Substitutions in a nanobody modelled against an MmcQ/YjbR family protein

The surface that the nanobody covered on its target, an MmcQ/YjbR family DNA-binding protein, was formed mostly by strands and their connecting loops. It presented exposed backbone, hydrophobic side chains and several charged groups. All structures and binding effects described here were predicted by computation, and none was measured.

Target sequence: MATTWADVDELAGRLPGAEARVAHEGSPAWHAGRHTFARLRWDDDGRELVQVWTGEMDTEPALADRRDTFVRIDTFRYRVTMWARLDRLDRSELAELLLESYDIRGGRRRRGTTGLDDLLR

Starting nanobody sequence: QVQLVESGGGLVQAGGSLRLSCAASGINSNINMLGWYRQAPGKERELVAGIYTGIDTIYYADSVKGRFTISRDNAKNTVYLQMNSLKPEDTAVYYCAAVVYRITPLYYWGQGTQVTVSS

Structure prediction before any mutation:
């Protein structure tokens, strides 16, 4: 089943210490402390896009056949961000992306034993 | 062309109220947020309150929660900011904004209206 930003709110809200905020530019976001780990945008057709961080350093080749879902991939120094169409993710896949992004953005030390099964419960 | 015209600013004593209005024209379906920013002298412009058009969300900055209320009259294409229990710290130029949140955002700004809160 396709996801929306409402699914991001539900799943991200289950992560310890995660807070709903706005990004610097004013769009909806989720933070682990001072660091954004999920951010909302829209494409030209009005579809919802989520920005997440990933630890996969070779993200372009790894996602080469999924670019209709992962519509933009940005590499900056040692970090990779992806913009994904929420309507092409299911909840399980979205939860995996959010957990990885949360960990990268400093949430790892906050989450204790909270894992993917807890998000999807 | 998107045009935004603010009104309702002025001088008010601490504890008082003001209602800002933003008459919008040229609004299209690509606008994702209508809202109010403010900028005090020597500070960066900050989002005060926003209505997102594609999700059921209204945003308020922590410094104004419980005191300010944003609303919209779709029939008149007008956005309002009701400001109650005003403090001197609320003194700023208030800007109406319409924002397209593509990956690179596009902002449309009004001219701004001065709000001055005296103690």
């Amino acid at each position: 089943m396709a996801t929306t930003w409402a699914d991001v709110d539900e799943l991200a809200g289950r992560l310890p210490g995660a807070e709903a905020r706005v990004a610097h530019e004013g769009s909806p976001a989720w933070h682990a402390g001072r660091h954004t780990f999920a951010r909302l945008r829209w494409d030209d057709d009005g579809r919802e896009l989520v920005q997440v961080w990933t630890g996969e350093m070779d993200t372009e080749p790894a996602l080469a056949d999924r670019r209709d879902t992962f519509v933009r991939i940005d590499t900056f120094r040692y970090r990779v961000t992806m913009w994904a169409r929420l309507d092409r993710l299911d909840r399980s896949e979205l939860a995996e992306l959010l957990l990885e992004s949360y960990d990268i953005r400093g949430g790892r030390r906050r989450r204790g034993t909270t894992g993917l099964d807890d998000l999807l419960r | 062309q998107v045009q935004l015209v603010e009104s309702g600013g002025g001088l008010v004593q601490a504890g008082g109220s003001l209602r800002l209005s933003c008459a919008a024209s040229g609004i299209n379906s690509n606008i994702n947020m209508l809202g109010w920013y403010r900028q005090a002298p020597g500070k960066e412009r900050e989002l005060v309150a926003g209505i997102y058009t594609g999700i059921d969300t209204i945003y308020y900055a922590d410094s104004v929660k419980g005191r300010f209320t944003i609303s919209r009259d779709n029939a008149k294409n007008t956005v309002y900011l009701q400001m109650n229990s005003l403090k001197p710290e609320d003194t700023a130029v208030y800007y109406c904004a319409a924002v397209v949140y593509r990956i690179t955002p596009l902002y449309y700004w009004g001219q701004g209206t001065q709000v001055t809160v005296s103690s």

Residues are numbered sequentially along each chain, without an antibody numbering scheme. The nanobody's three binding loops, CDR1 to CDR3, all met the target. CDR1 touched target Trp42, CDR2 reached Trp5, Val22, Pro28 and Leu40, and CDR3 extended from Glu25 past Arg41 and Asp44 to Leu49, Arg72 and Trp83. Each mutant was made from, and compared with, the working design, meaning the best design up to that point. All substitutions were in the nanobody.

1. Tyr59→Ile in CDR2 was combined with Arg102→Lys in CDR3. The tyrosine had rested on target Val22, while the arginine formed a salt bridge with Asp44 and hydrogen bonds with Arg41 and Asp43. The mutant ranked far lower and could not be placed reliably on the target. Lysine keeps the charge but lacks arginine's broad hydrogen-bonding group, and isoleucine has less reach than tyrosine; either could have been responsible.

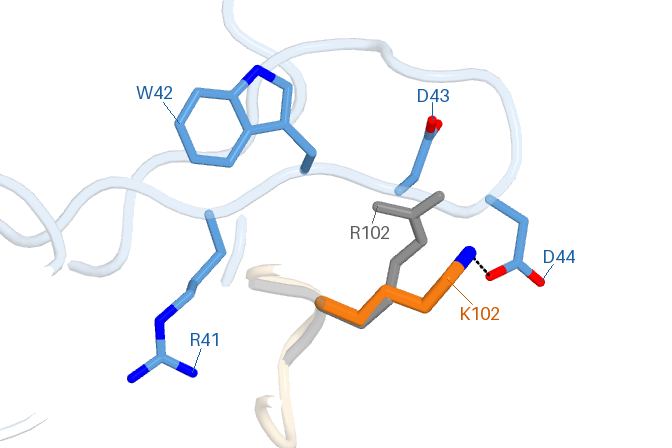
Arg102→Lys is shown with target Arg41, Trp42, Asp43 and Asp44, with the old side chain gray, the new one orange and target residues blue. Each close-up shows one of several predicted models, with close polar atoms joined by dashes; the discussion ignores those that don't recur across predictions.

2. Tyr52→Arg replaced a CDR2 residue that lay against target Gly26 and Pro28 and hydrogen-bonded to the Gly26 backbone. The result was a much poorer predicted binder, with no dependable binding arrangement. A flexible, charged chain was probably a poor replacement for a flat ring on this uncharged patch.

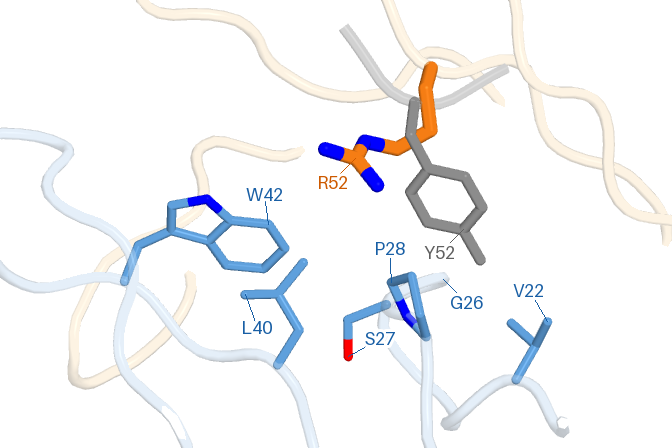
Tyr52→Arg is shown beside target Gly26, Ser27 and Pro28.

3. Tyr52→Ser put a small hydroxyl-bearing residue in place of the same ring over target Gly26 and Pro28. By the model, this mutant was far less likely to bind, and its position was uncertain. Serine was presumably too short to reproduce either the hydrogen bond or the packing.

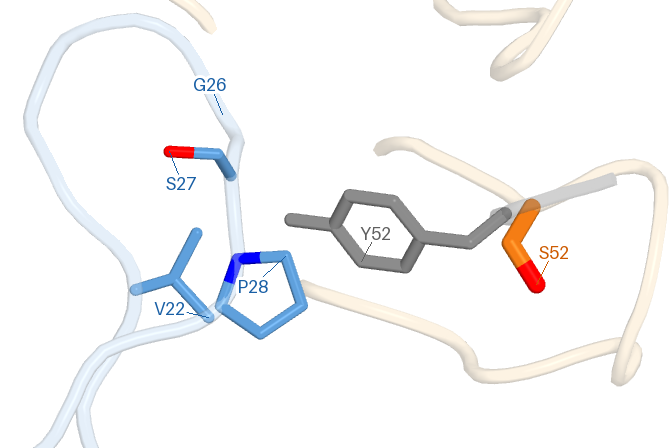
Tyr52→Ser is shown near target Val22, Gly26 and Pro28.

4. Tyr52→Thr offered a hydroxyl and a methyl group where the tyrosine had met target Gly26 and Pro28. It ranked far below the working design, again without a credible complex. The extra carbon evidently did not make up for the ring's length and surface.

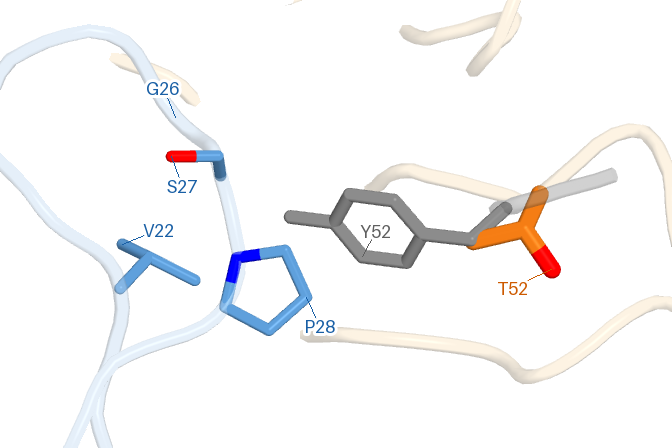
Tyr52→Thr, laid onto the working design's pose, is shown with target Gly26, Ser27 and Pro28.

5. Tyr52→Leu exchanged the ring contacting target Gly26 and Pro28 for a purely hydrophobic side chain. The modelled interaction became much weaker, and no trustworthy pose emerged. Together, the mutants at this position suggested that length, a hydroxyl or hydrophobicity alone was insufficient, and that tyrosine's combination of them mattered.

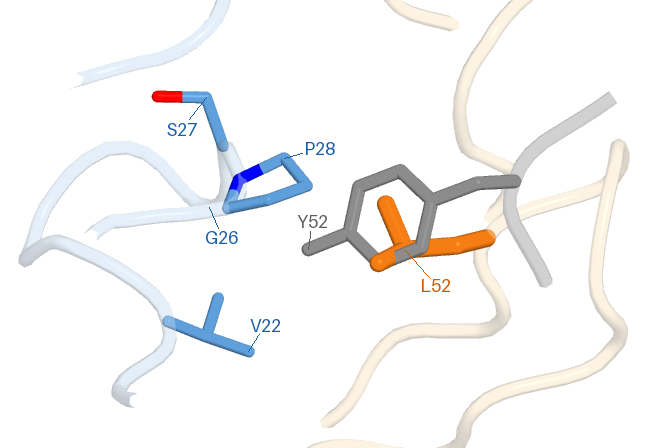
Leucine and tyrosine at position 52 are shown against target Gly26, Ser27 and Pro28.

6. Gly54→Lys added a side chain at a CDR2 position that had only grazed target Glu48. This mutant ranked higher and became the working design. Lys54 lay against target Trp42, although nanobody Tyr52 no longer packed against Gly26. Lysine's hydrocarbon stem can cover an aromatic ring, and this added contact probably explained the gain; no salt bridge to Glu48 was seen.

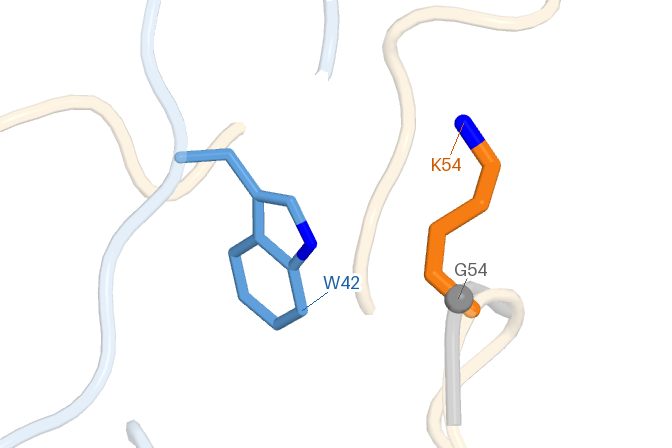
Gly54→Lys is shown next to target Trp42.

7. Pro105→Gln altered a CDR3 residue that sat against target Glu25 and Arg41. Predicted binding weakened sharply, and the model found no convincing placement. Glutamine is longer, more polar and more flexible than proline, so the site may have needed a compact nonpolar residue.

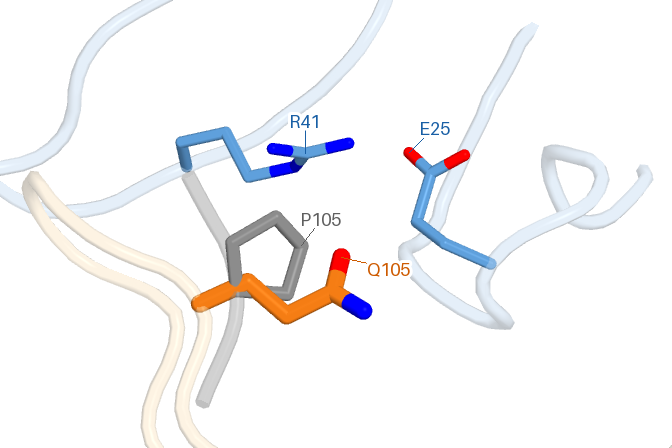
Pro105→Gln, superimposed on the working design's pose, is shown with target Glu25 and Arg41.

8. Tyr101→Phe and Ile103→Pro were made together in CDR3. Tyr101 had hydrogen-bonded to the target backbone at Glu25, Gly26 and Ser27, and Ile103 had packed against Leu49, Arg72 and Trp83. The pair gave a poorer predicted binder. Phe101 kept the ring's packing and the backbone pairing with Trp42 but lost the bonds to residues 25–27, while Pro103 traded Arg72 for Ile73. The missing hydroxyl was a plausible cause, but its effect could not be separated from that of the proline.

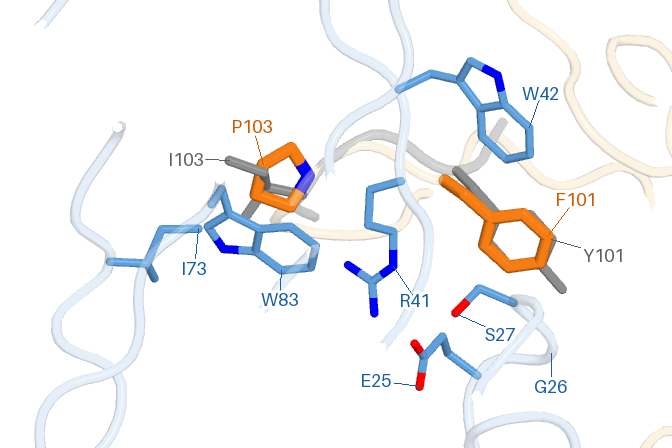
Tyr101→Phe and Ile103→Pro are shown among target Glu25, Gly26, Ser27, Trp42, Ile73 and Trp83.

9. Ile103→Tyr introduced a ring where isoleucine had touched target Leu49, Arg72 and Trp83 and, through its backbone, Arg41. The ranking was essentially unchanged, so isoleucine was retained. Tyr103 reached the same patch but lacked the hydrogen bond to Arg41. The site apparently had room for a larger side chain, though with no net benefit here.

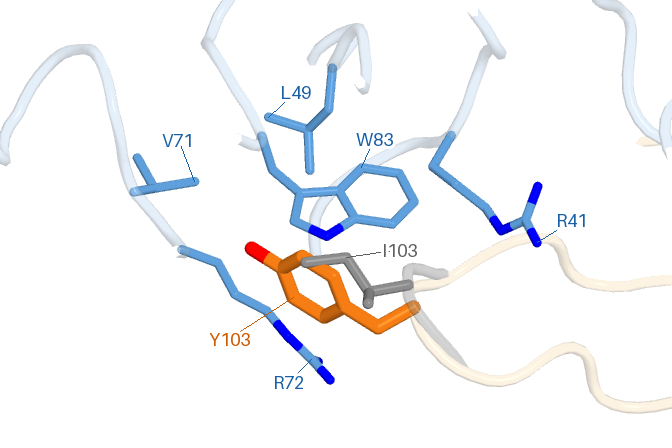
Ile103→Tyr is shown with target Arg41, Leu49, Arg72 and Trp83.

10. Asn32→Asp placed a negative charge on the CDR1 residue resting against target Trp42. The modelled interaction stayed about as strong, and the substitution was not adopted. Asp32 kept the contact, probably because aspartate and asparagine are nearly identical in shape.

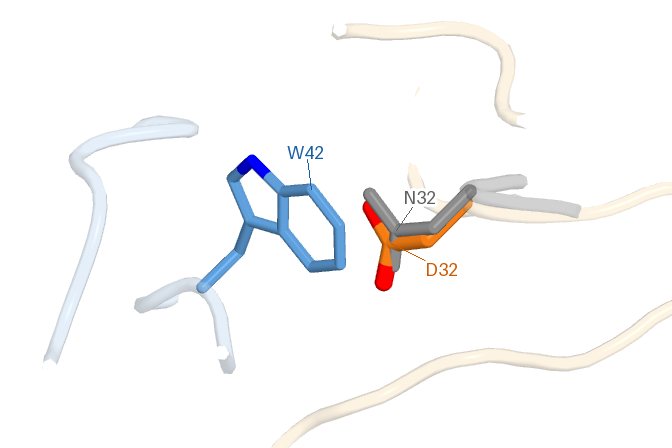
Asn32→Asp is shown beside target Trp42.

11. Asn32→Tyr and Lys54→Glu changed the CDR1 and CDR2 residues that packed against target Trp42. The mutant was much less likely to bind, by the model, and had no well-defined pose. Tyrosine may have crowded the tryptophan, or glutamate may have been unfavorable near its ring and the acidic Glu48; neither substitution was tested alone.

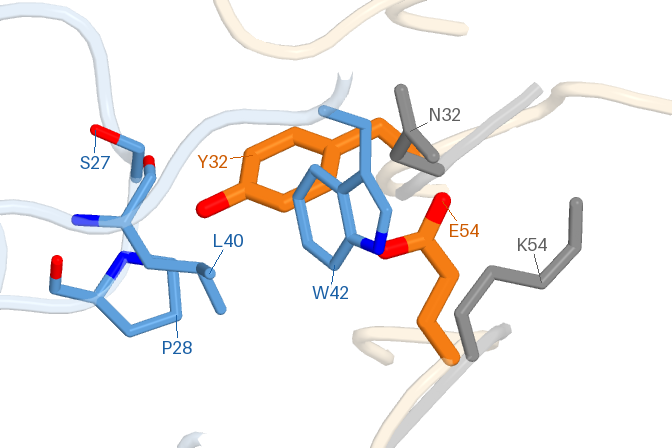
Asn32→Tyr and Lys54→Glu, laid onto the working design's pose, are shown with target Pro28, Leu40 and Trp42.

12. Ile103→Met substituted an unbranched side chain for the isoleucine lying on target Leu49, Arg72 and Trp83. The modelled interaction grew stronger, and Met103 joined Lys54 in the working design. It kept Arg72, Trp83 and the backbone hydrogen bond to Arg41, but lost Leu49, and nanobody Tyr101 stopped packing against Arg41. These contacts did not explain the gain, although flexible methionine may have fitted the surface more comfortably.

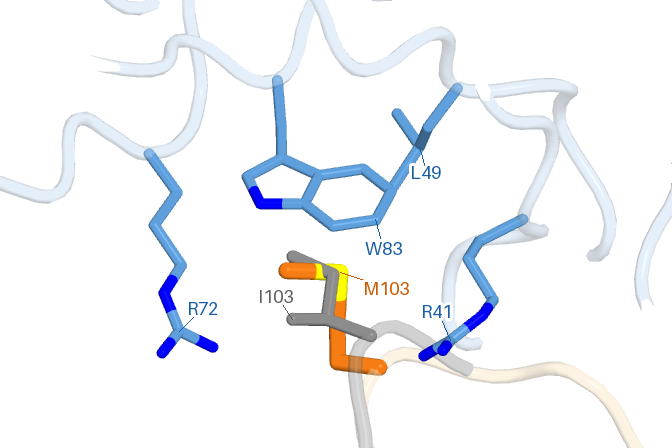
Ile103→Met is shown with target Arg41, Leu49, Arg72 and Trp83.

13. Pro105→Gly was paired with Tyr107→Asp in CDR3. Both original residues had touched target Glu25, with the proline also meeting Arg41 and the tyrosine bonding to the Glu25 backbone. The mutant fell far down the ranking, and its placement was unreliable. Glycine could have loosened the loop and removed packing, while aspartate could have been repelled by Glu25.

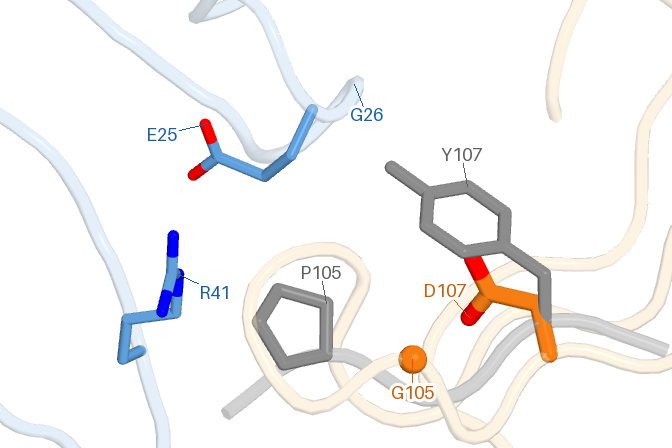
Pro105→Gly and Tyr107→Asp, overlaid on the working design's pose, are shown with target Glu25, Gly26 and Arg41.

14. Tyr101→Glu replaced the CDR3 ring that packed against target Glu25, Gly26, Ser27 and Trp42 and bonded to the backbone of Glu25 and Gly26. This made a far poorer predicted binder, for which no reliable complex was obtained. Glutamate lacks both the ring and a donor for backbone carbonyls, and it probably brought like charge close to Glu25. The milder decline of the mutant containing Phe101 was consistent with an important role for the ring.

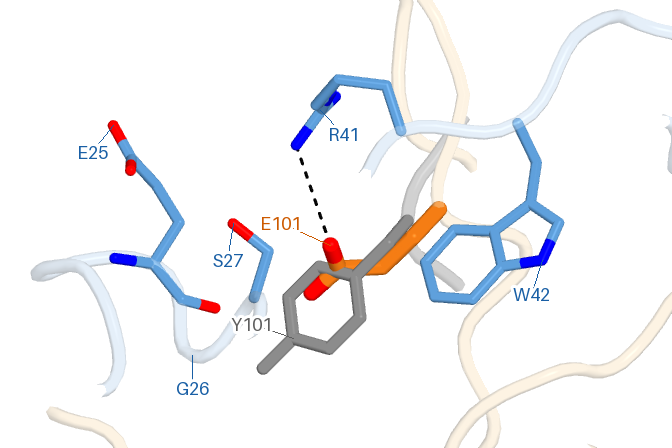
Tyr101→Glu is shown with target Glu25, Gly26, Ser27 and Trp42.

15. Tyr59→Gly and Tyr107→Val removed the CDR2 ring on target Val22 and the CDR3 ring hydrogen-bonded to Glu25. The modelled interaction was much weaker. Gly59 scarcely reached Val22, and Val107 made no consistent contact. Nanobody Arg102 and Pro105 also lost their packing on Asp44 and Glu25, respectively, whereas Tyr52 picked up Ser27 and framework Asp62 picked up Arg21. The interface seemed to have shifted, though neither substitution could be singled out.

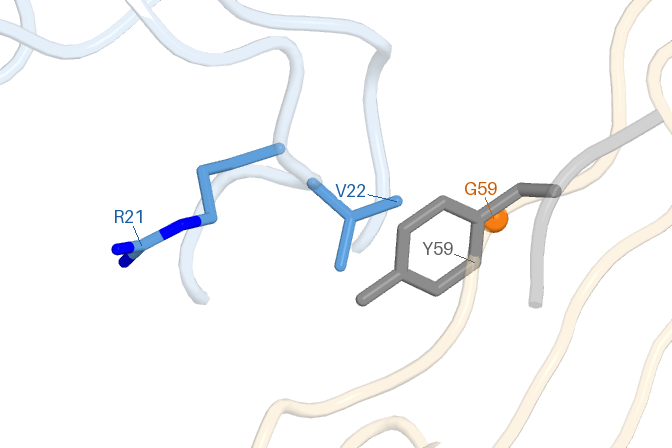
Tyr59→Gly is shown near target Arg21 and Val22.

16. Ile55→Arg in CDR2 accompanied Met103→Glu in CDR3. Ile55 had nestled against target Trp5, Pro28 and Leu40, and Met103 against Arg72 and Trp83. The mutant ranked far lower and lacked a dependable pose. Each substitution put a charge into a largely hydrophobic contact, where the cost of shedding water may have outweighed any attraction between Glu103 and nearby target arginines.

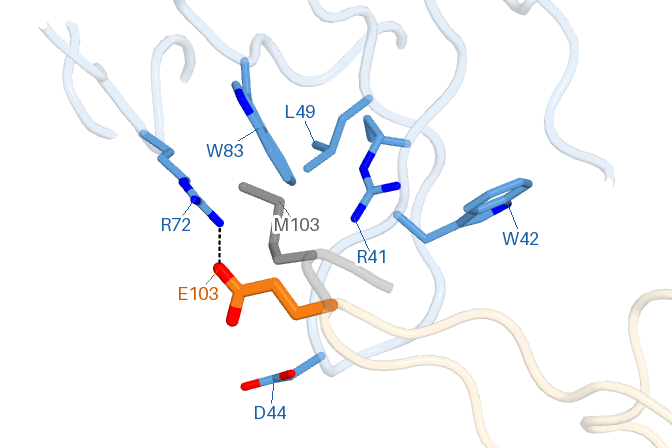
Met103→Glu is shown with target Arg41, Leu49, Arg72 and Trp83.

17. Ile55→Tyr enlarged the residue lying among target Trp5, Pro28 and Leu40. By the model, binding became far less likely, and the nanobody could not be positioned with confidence. Since the mutant containing Arg55 had fared similarly, this site probably suited a compact aliphatic group better than a long one with a polar tip.

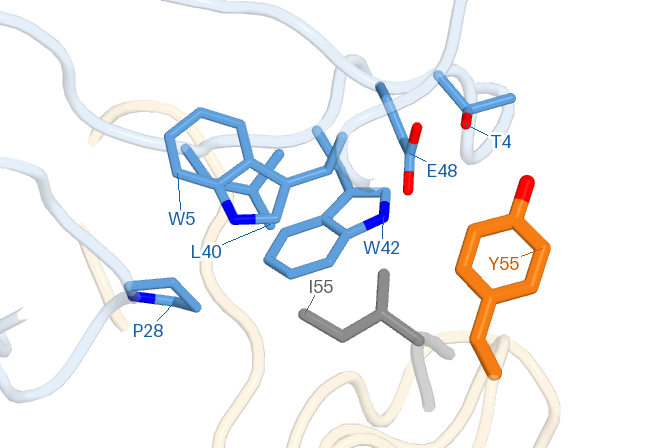
Ile55→Tyr is shown with target Trp5, Pro28, Leu40 and Trp42.

18. Asn32→His in CDR1 was combined with Pro105→Val in CDR3. The asparagine had contacted target Trp42, and the proline Glu25 and Arg41. The mutant was a far better predicted binder, and both substitutions entered the working design. His32 packed against Trp42, Val105 touched only Glu25, and nanobody Met103 gained contact with Leu49. Histidine's small ring may have complemented the tryptophan, and valine may have let CDR3 settle while remaining compact and nonpolar. Their separate contributions were unresolved.

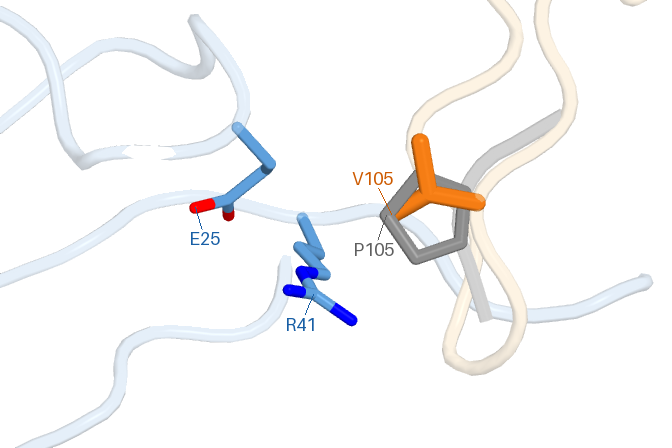
Pro105→Val is shown with target Glu25 and Arg41.

19. Met103→Arg put a positive charge where methionine had packed against target Leu49, Arg72 and Trp83. It ranked lower than the working design. Arg103 preserved Leu49, Trp83 and the backbone bond to Arg41 but lost Arg72. Repulsion from that arginine was a likely reason, consistent with the better showing of uncharged isoleucine, tyrosine and methionine.

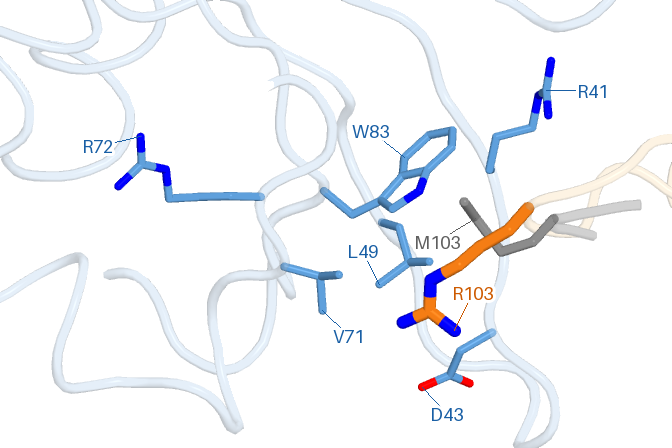
Met103→Arg is shown with target Arg41, Leu49, Arg72 and Trp83.

The best design overall was mutant 18, which carried Asn32→His, Gly54→Lys, Ile103→Met and Pro105→Val. It ranked far above the starting nanobody, and its interface was predicted with confidence.

Final nanobody sequence: QVQLVESGGGLVQAGGSLRLSCAASGINSNIHMLGWYRQAPGKERELVAGIYTKIDTIYYADSVKGRFTISRDNAKNTVYLQMNSLKPEDTAVYYCAAVVYRMTVLYYWGQGTQVTVSS

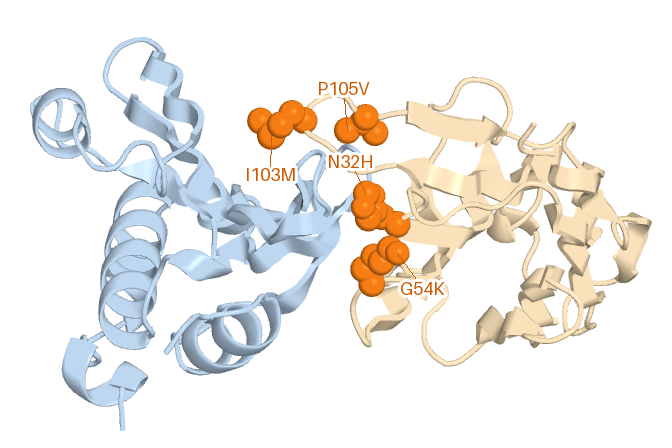
The final complex is shown with the target pale blue, the nanobody pale orange and the substituted side chains as orange spheres.

Against this target, the predictions favored tyrosines at nanobody positions 52 and 101, which covered the stretch from target Glu25 to Pro28 and hydrogen-bonded to its backbone. They also favored keeping Tyr59 on target Val22, Tyr107 at Glu25 and Arg102 near Asp44, although these were only changed in pairs. Target Trp42 was best flanked by nanobody Lys54 and His32. The Pro28–Leu40 patch suited compact, hydrophobic Ile55, and the Leu49–Arg72–Trp83 patch suited an uncharged residue at 103, preferably methionine. Position 105 appeared to need a small nonpolar side chain, with valine favored in the company of His32. The predictions argued against removing the interface rings, adding bulk at 55, placing charge at 55 or 103, lengthening 105 with a polar group, and bringing acidic side chains toward target Glu25.